Interviewer: The target is the bacterial divalent-cation tolerance protein CutA: MAHALVITTTDSADVAGQLAEAAVRERLAACAQVLGPVTSTYRWQGRVETAQEFQVHFKTARPDELIAHLGAAHPYDEPELISVPITGGSPGYLAWLTAESGA

The starting nanobody is: EVQLVESGGGLVQAGGSLGLSCSASGLTVSDYAMGWYRQAPGKQREFVARIRSNGKTIYADTVKGRFTISRDNAKNTVYLQMNSLKPEDTAVYYCSSRQMSYGAYWGQGTLVTVSS

Folding the sequences together gives this model.
Amino acid sequence: MAHALVITTTDSADVAGQLAEAAVRERLAACAQVLGPVTSTYRWQGRVETAQEFQVHFKTARPDELIAHLGAAHPYDEPELISVPITGGSPGYLAWLTAESGA
Amino acid sequence: EVQLVESGGGLVQAGGSLGLSCSASGLTVSDYAMGWYRQAPGKQREFVARIRSNGKTIYADTVKGRFTISRDNAKNTVYLQMNSLKPEDTAVYYCSSRQMSYGAYWGQGTLVTVSS
């Protein structure tokens, strides 16, 4: 089983919570953590801008299915939605991650 | 230049309904994730509803079942139908466009007051 950290970002704490709850309820992630507020710094329309946003960090054994779900549920057309491989961890935690997101 | 202009705000009794419009120029509303946010006095701006370019809709939990976002592509306009209004819905409502995780256009807002 491939374990991954999936990360997405939104400008609403309410939406971040909705995404976290739905992914765990659907067993597409074992857990989800809402982080924020964060300050995002980016280039937009030729200028460097900032915005307050919230990140959601998902731990999952099904990153491709989770990404498809999040892309469909996300309020943005082209959200930040990335996957980072988990290359190791404690055996008990990884086993739990698989059991709760392995469908 | 992109402009988003909200209209339809006003005073309404609790339990009533009100429809807001957001007229866009400089962008095509069907190409963007268009949305509504609101800001009550002394509070931070909060998400209300969004309609994605593909037509899917997303709502804040506090408005689900009462508010409906829609759009008319021929008129380049986005709507927010607000039903079963409560005093806590009192706020300035802003239209917004967002295609990506960053960068957005904002309207100047329209005031909605819900009296008991």

How does it sit?

Designer: All structures and outcomes here are computed, with nothing measured in a lab. Numbering each chain sequentially, the binder's Arg50 and Arg98 form salt bridges with target Asp11. In CDR2, Arg52 and Ser53 hold the target loop around Asp77, while CDR3 reaches target Tyr42, Trp44 and Tyr76 through Glu80.

Interviewer: Does the A33Q+S53Y+Q99H mutant enhance binding?

Designer: No, it reduces predicted binding. In the parent, our best design so far, all three positions hydrogen-bond to target Asp77. Larger side chains may crowd it, though the mutant has no reliable pose to inspect.

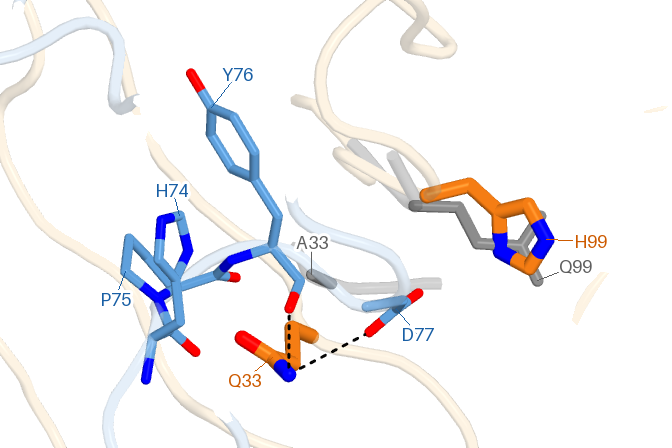
A33Q and Q99H near target Pro75 and Asp77, with old side chains gray, new ones orange and target residues blue. Throughout, dashed lines are the polar contacts of just the one model drawn; some don't hold up in repeat predictions, and the text doesn't count them.

Interviewer: Does R52E+G103R make the binder less effective?

Designer: Yes, it is predicted to be less effective, and its placement is uncertain. Binder Arg52 pairs with target Asp77 and bonds to the nearby backbone, so glutamate may be repelled. G103R could also contribute.

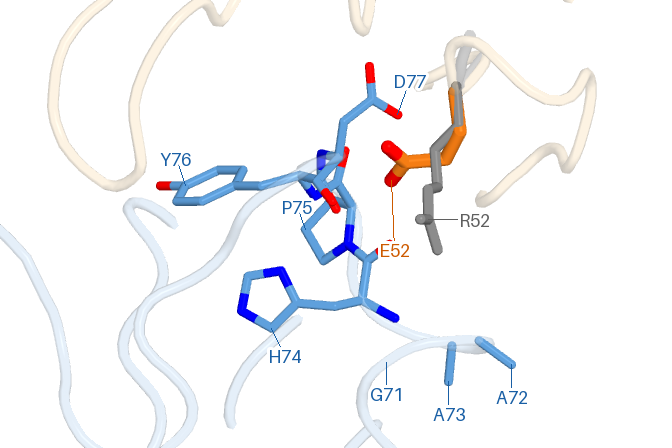
R52E laid onto the parent's pose, beside target Gly71 through Asp77.

Interviewer: Does binding rise after I58A+S101A+G103L+Y105L?

Designer: No, predicted binding falls, and no clear pose emerges. The mutations trim side chains resting on target Pro75, Tyr76 and Trp44, which may cost packing.

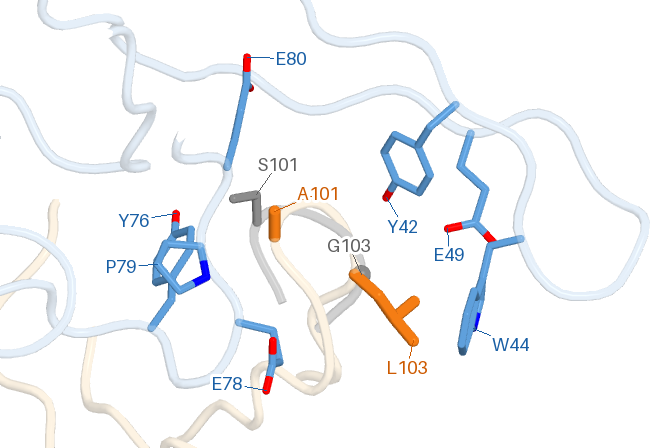
S101A and G103L near target Tyr42, Trp44, Tyr76 and Glu80.

Interviewer: Does Y32V+R50A+I58G+S101Y enhance binding?

Designer: No, predicted binding is about the same, so the parent stays. Binder Arg50's salt bridge to target Asp11 goes, as do Ile58's packing and Gln99's backbone bonds. Perhaps in compensation, binder Tyr101 lies against target Glu78 and binder Arg98 hydrogen-bonds to target Tyr76.

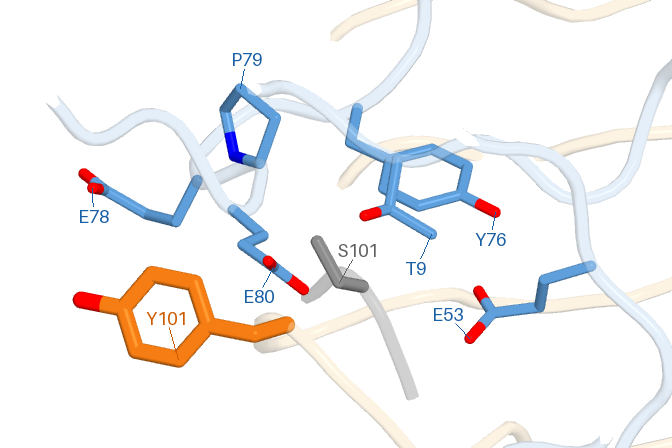
S101Y among target Tyr76, Glu78, Pro79 and Glu80.

Interviewer: Is the binder less effective with K56Y+M100R+S101H?

Designer: No, it is predicted to be more effective, and becomes the parent. Binder Tyr56 gains packing on target Ala73, while Arg100 and His101 keep contact with target Glu78 and Glu80 respectively. A positive charge plausibly suits this acidic loop, but the mutations' shares are unknown.

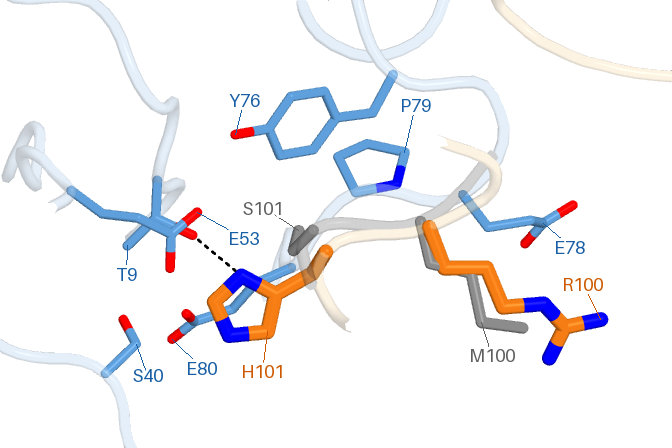
S101H and M100R beside target Tyr76, Glu78 and Glu80.

Interviewer: Tell me whether binding rises after I58V+Y102R+Y105S.

Designer: No, it is expected to fall. The parent's Tyr102 and Tyr105 lie against target Tyr42 and Trp44. Losing that aromatic packing may be why the mutant lacks a dependable pose.

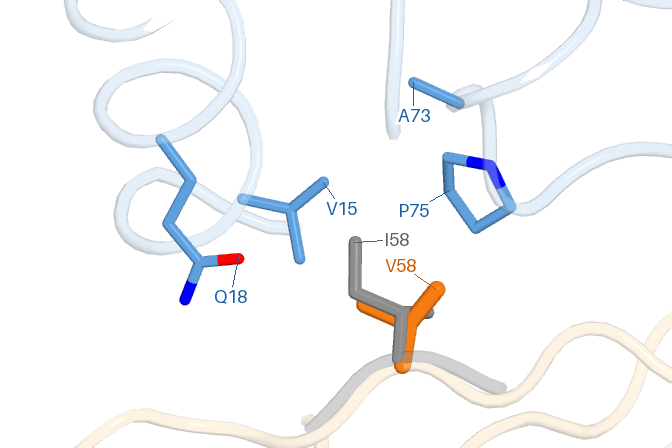
I58V laid onto the parent's pose, near target Val15 and Pro75.

Interviewer: Does R52K+S53T+Q99Y enhance binding?

Designer: Yes, it enhances predicted binding, and is carried forward. Binder Lys52 gives up the salt bridge to target Asp77 but still bonds to the target backbone. Binder Thr53 keeps serine's hydrogen bonds and adds packing on that aspartate, while Tyr99 brings a ring against target Trp44. The added packing may explain the gain.

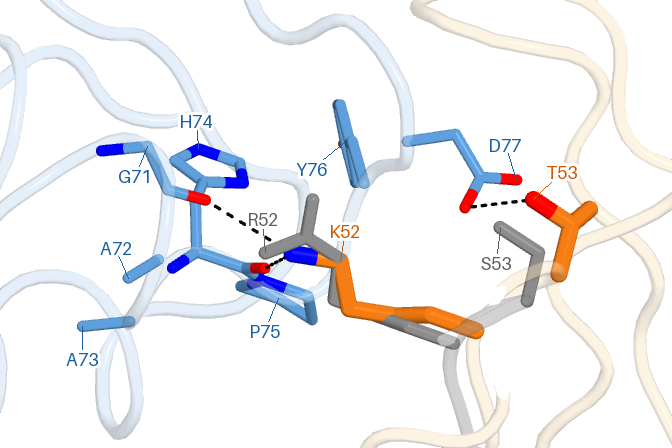
R52K and S53T beside target Gly71, His74, Pro75 and Asp77.

Interviewer: Does Y32N+A33R+R100T render the binder less effective?

Designer: Yes, far less effective in the prediction, with no trustworthy pose. Threonine cannot keep binder Arg100's salt bridge to target Glu78, and arginine may be too large where binder Ala33's backbone meets target Asp77.

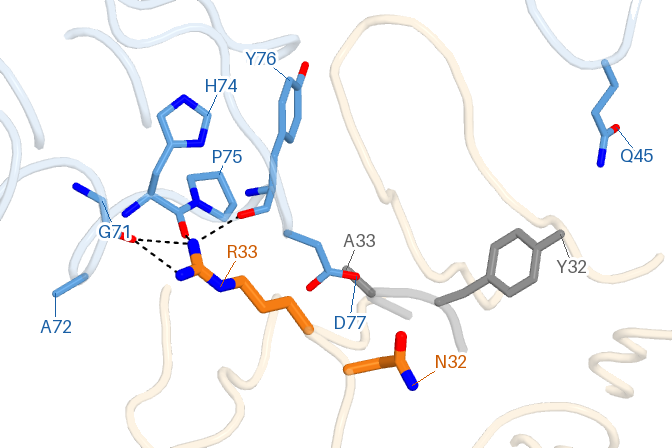
A33R and Y32N near target Pro75, Tyr76 and Asp77.

Interviewer: Does binding go up after A33S+Y59H+H101S+A104G?

Designer: Yes, predicted binding rises, making this the parent. Binder Ser33 adds a hydrogen bond to target Pro75's backbone, suggesting that a small hydroxyl fits here. Binder His59's backbone and Lys64 bond to target Gln18, and the restored Ser101 keeps histidine's bond to target Glu78's backbone. Binder Arg100 does lose its salt bridge.

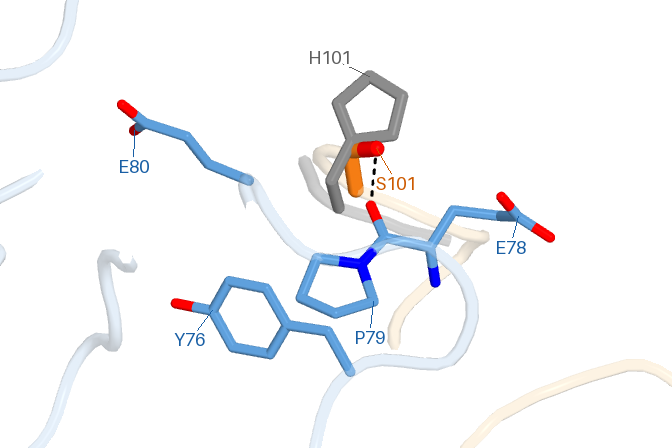
H101S beside target Tyr76, Glu78, Pro79 and Glu80.

Interviewer: Does the S101Y+Y102W mutant improve binding?

Designer: No, it greatly reduces predicted binding and leaves the pose unresolved. Binder Tyr102 fits against target Ser40 and Tyr42 and hydrogen-bonds to target Glu53. Tryptophan is bulkier and lacks the hydroxyl, so it may fit poorly, especially beside another new ring.

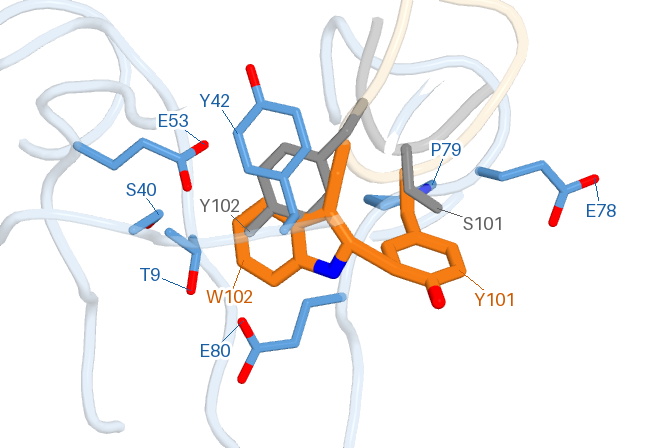
Y102W and S101Y near target Ser40, Tyr42, Glu53 and Glu78.

Interviewer: Does K52V+R100Y make it less effective?

Designer: Yes, it is predicted to be much less effective, and cannot be placed reliably. Valine cannot supply binder Lys52's hydrogen bonds to the backbone of target Gly71 and His74, and tyrosine removes a positive charge beside target Glu78. Either could matter.

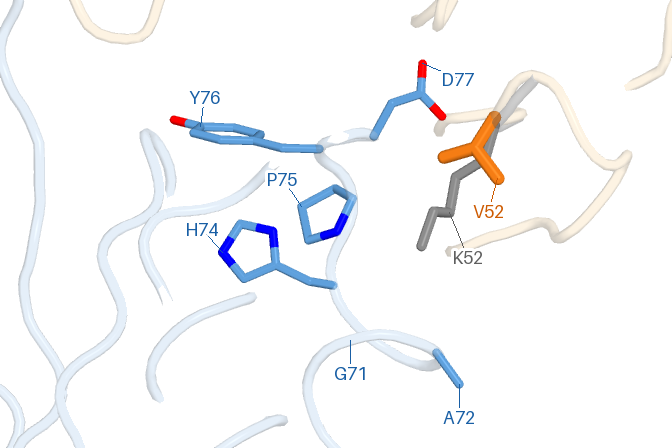
K52V laid onto the parent's pose, by target Gly71, His74 and Pro75.

Interviewer: Does binding rise with Y32F+R100K+G103A?

Designer: No, computed binding falls sharply. Binder Lys100 still meets target Glu78, but the binder's Lys64 and Ser101 lose hydrogen bonds, and its Glu46 replaces Asp61 near the like-charged target Asp14. These shifts don't readily explain so large a drop.

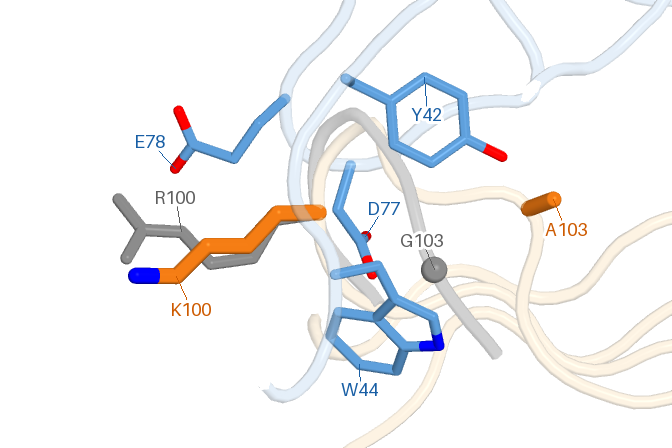
R100K and G103A near target Tyr42, Trp44 and Glu78.

Interviewer: Does N54D+T57A enhance binding?

Designer: Yes, it enhances modelled binding, and becomes the parent. Neither original residue has a stable target contact. Binder Asp54 only grazes target Asp77, and the new alanine finds no lasting partner. The effect may be indirect, since binder Lys52, Tyr56 and Ile58 gain packing on target Tyr76, Ala73 and Gln18 respectively.

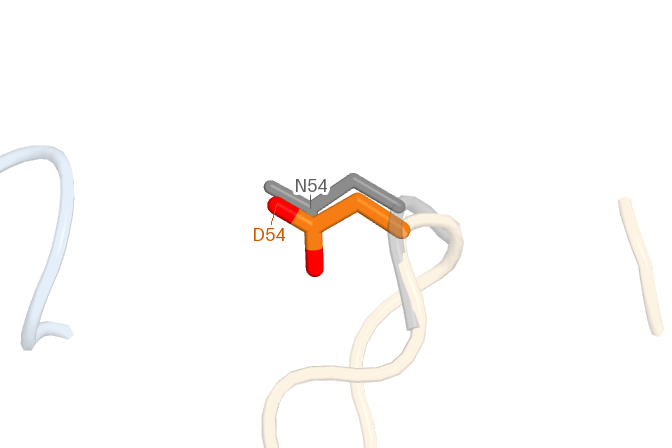
N54D, with no target residue close enough to be drawn.

Interviewer: Is the Y56V+Y99I+R100N mutant less effective?

Designer: Yes, far less by prediction, with no settled pose. Branched side chains replace the rings touching target Ala73 and Trp44 and may not reach as well. The positive charge by target Glu78 also disappears.

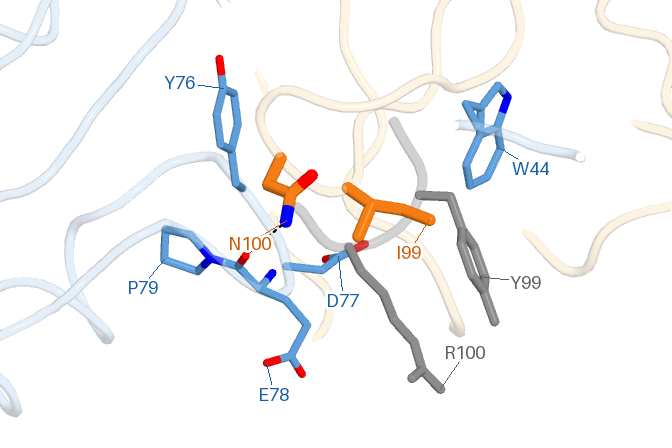
Y99I and R100N near target Trp44, Asp77 and Glu78.

Interviewer: Tell me whether binding rises after R98N+Y102N+G104R+Y105P.

Designer: No, it is predicted to fall steeply, and the pose is uncertain. The mutant removes binder Arg98, which pairs with target Asp11, along with the rings against target Tyr42 and Trp44. Losing glycine and adding proline may also distort CDR3.

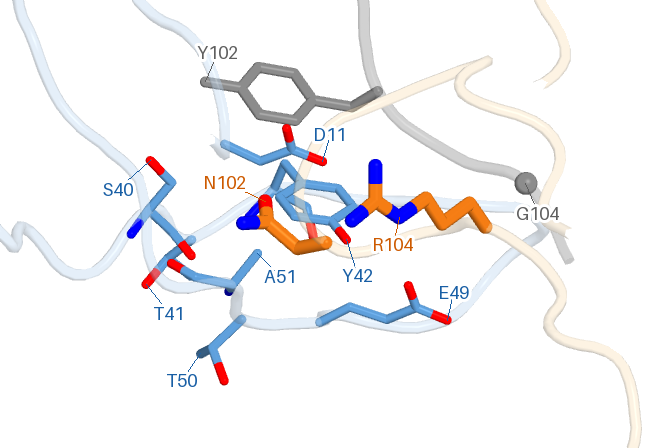
Y102N and G104R laid onto the parent's pose, near target Ser40 and Tyr42.

Interviewer: Does Y99N+R100W strengthen binding?

Designer: No, expected binding is far weaker, without a convincing pose. Asparagine probably cannot cover target Trp44 as binder Tyr99 does, and tryptophan puts uncharged bulk beside target Glu78.

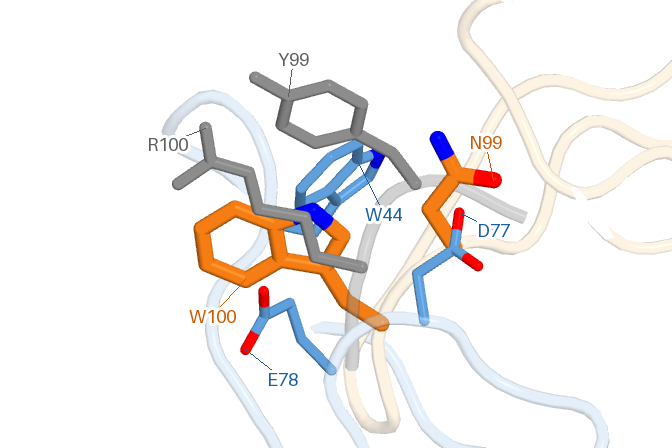
R100W and Y99N beside target Trp44, Asp77 and Glu78.

Interviewer: Does R50Q+T53Y+G103L leave the binder less effective?

Designer: Yes, it is modelled as far less effective. Binder Gln50 still rests on target Pro75, but Tyr53 touches target Asp77 without threonine's hydrogen bonds. Binder Gly104 and Tyr105 also lose their hold on target Trp44, perhaps because the neighbouring leucine shifts the loop.

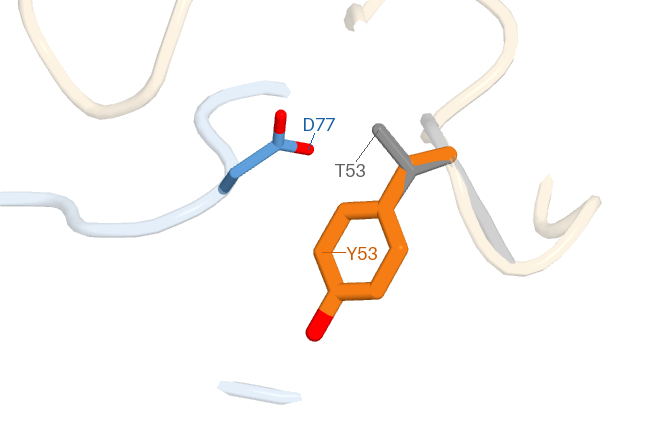
T53Y beside target Asp77.

Interviewer: Which design is best overall?

Designer: The parent established by N54D+T57A, which has a confidently modelled interface and far better predicted binding than the start. Altogether it carries A33S+R52K+S53T+N54D+K56Y+T57A+Y59H+Q99Y+M100R+A104G.

Its sequence is: EVQLVESGGGLVQAGGSLGLSCSASGLTVSDYSMGWYRQAPGKQREFVARIKTDGYAIHADTVKGRFTISRDNAKNTVYLQMNSLKPEDTAVYYCSSRYRSYGGYWGQGTLVTVSS

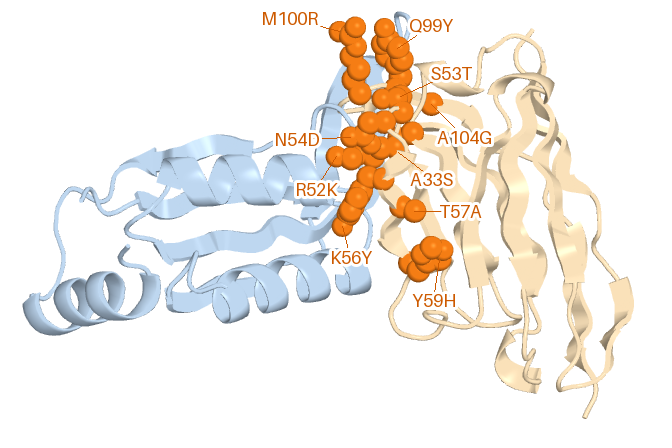
The final complex, with the target pale blue, the binder pale orange and side chains that differ from the start as orange spheres.

Interviewer: What does this target want from a binder?

Designer: The mutations come in groups, so preferences at single positions are inferences. Against target Gly71 through Asp77, the predictions favor small hydroxyl side chains at binder positions 33 and 53, a long positive hydrogen-bond donor at 52, and tyrosine at 56. In CDR3 they favor arginine at 100 beside target Glu78, tyrosines at 99, 102 and 105 against target Trp44 and Tyr42, and glycines at 103 and 104. Binder Tyr37 and Arg98 hold target Asp11 in both the starting and final designs.

The predictions disfavor mutants with bulk at 33, 53 or 103, an acidic or short nonpolar residue at 52, or replacements for those CDR3 tyrosines or Arg100. Even a set of conservative changes can cost a great deal of predicted binding.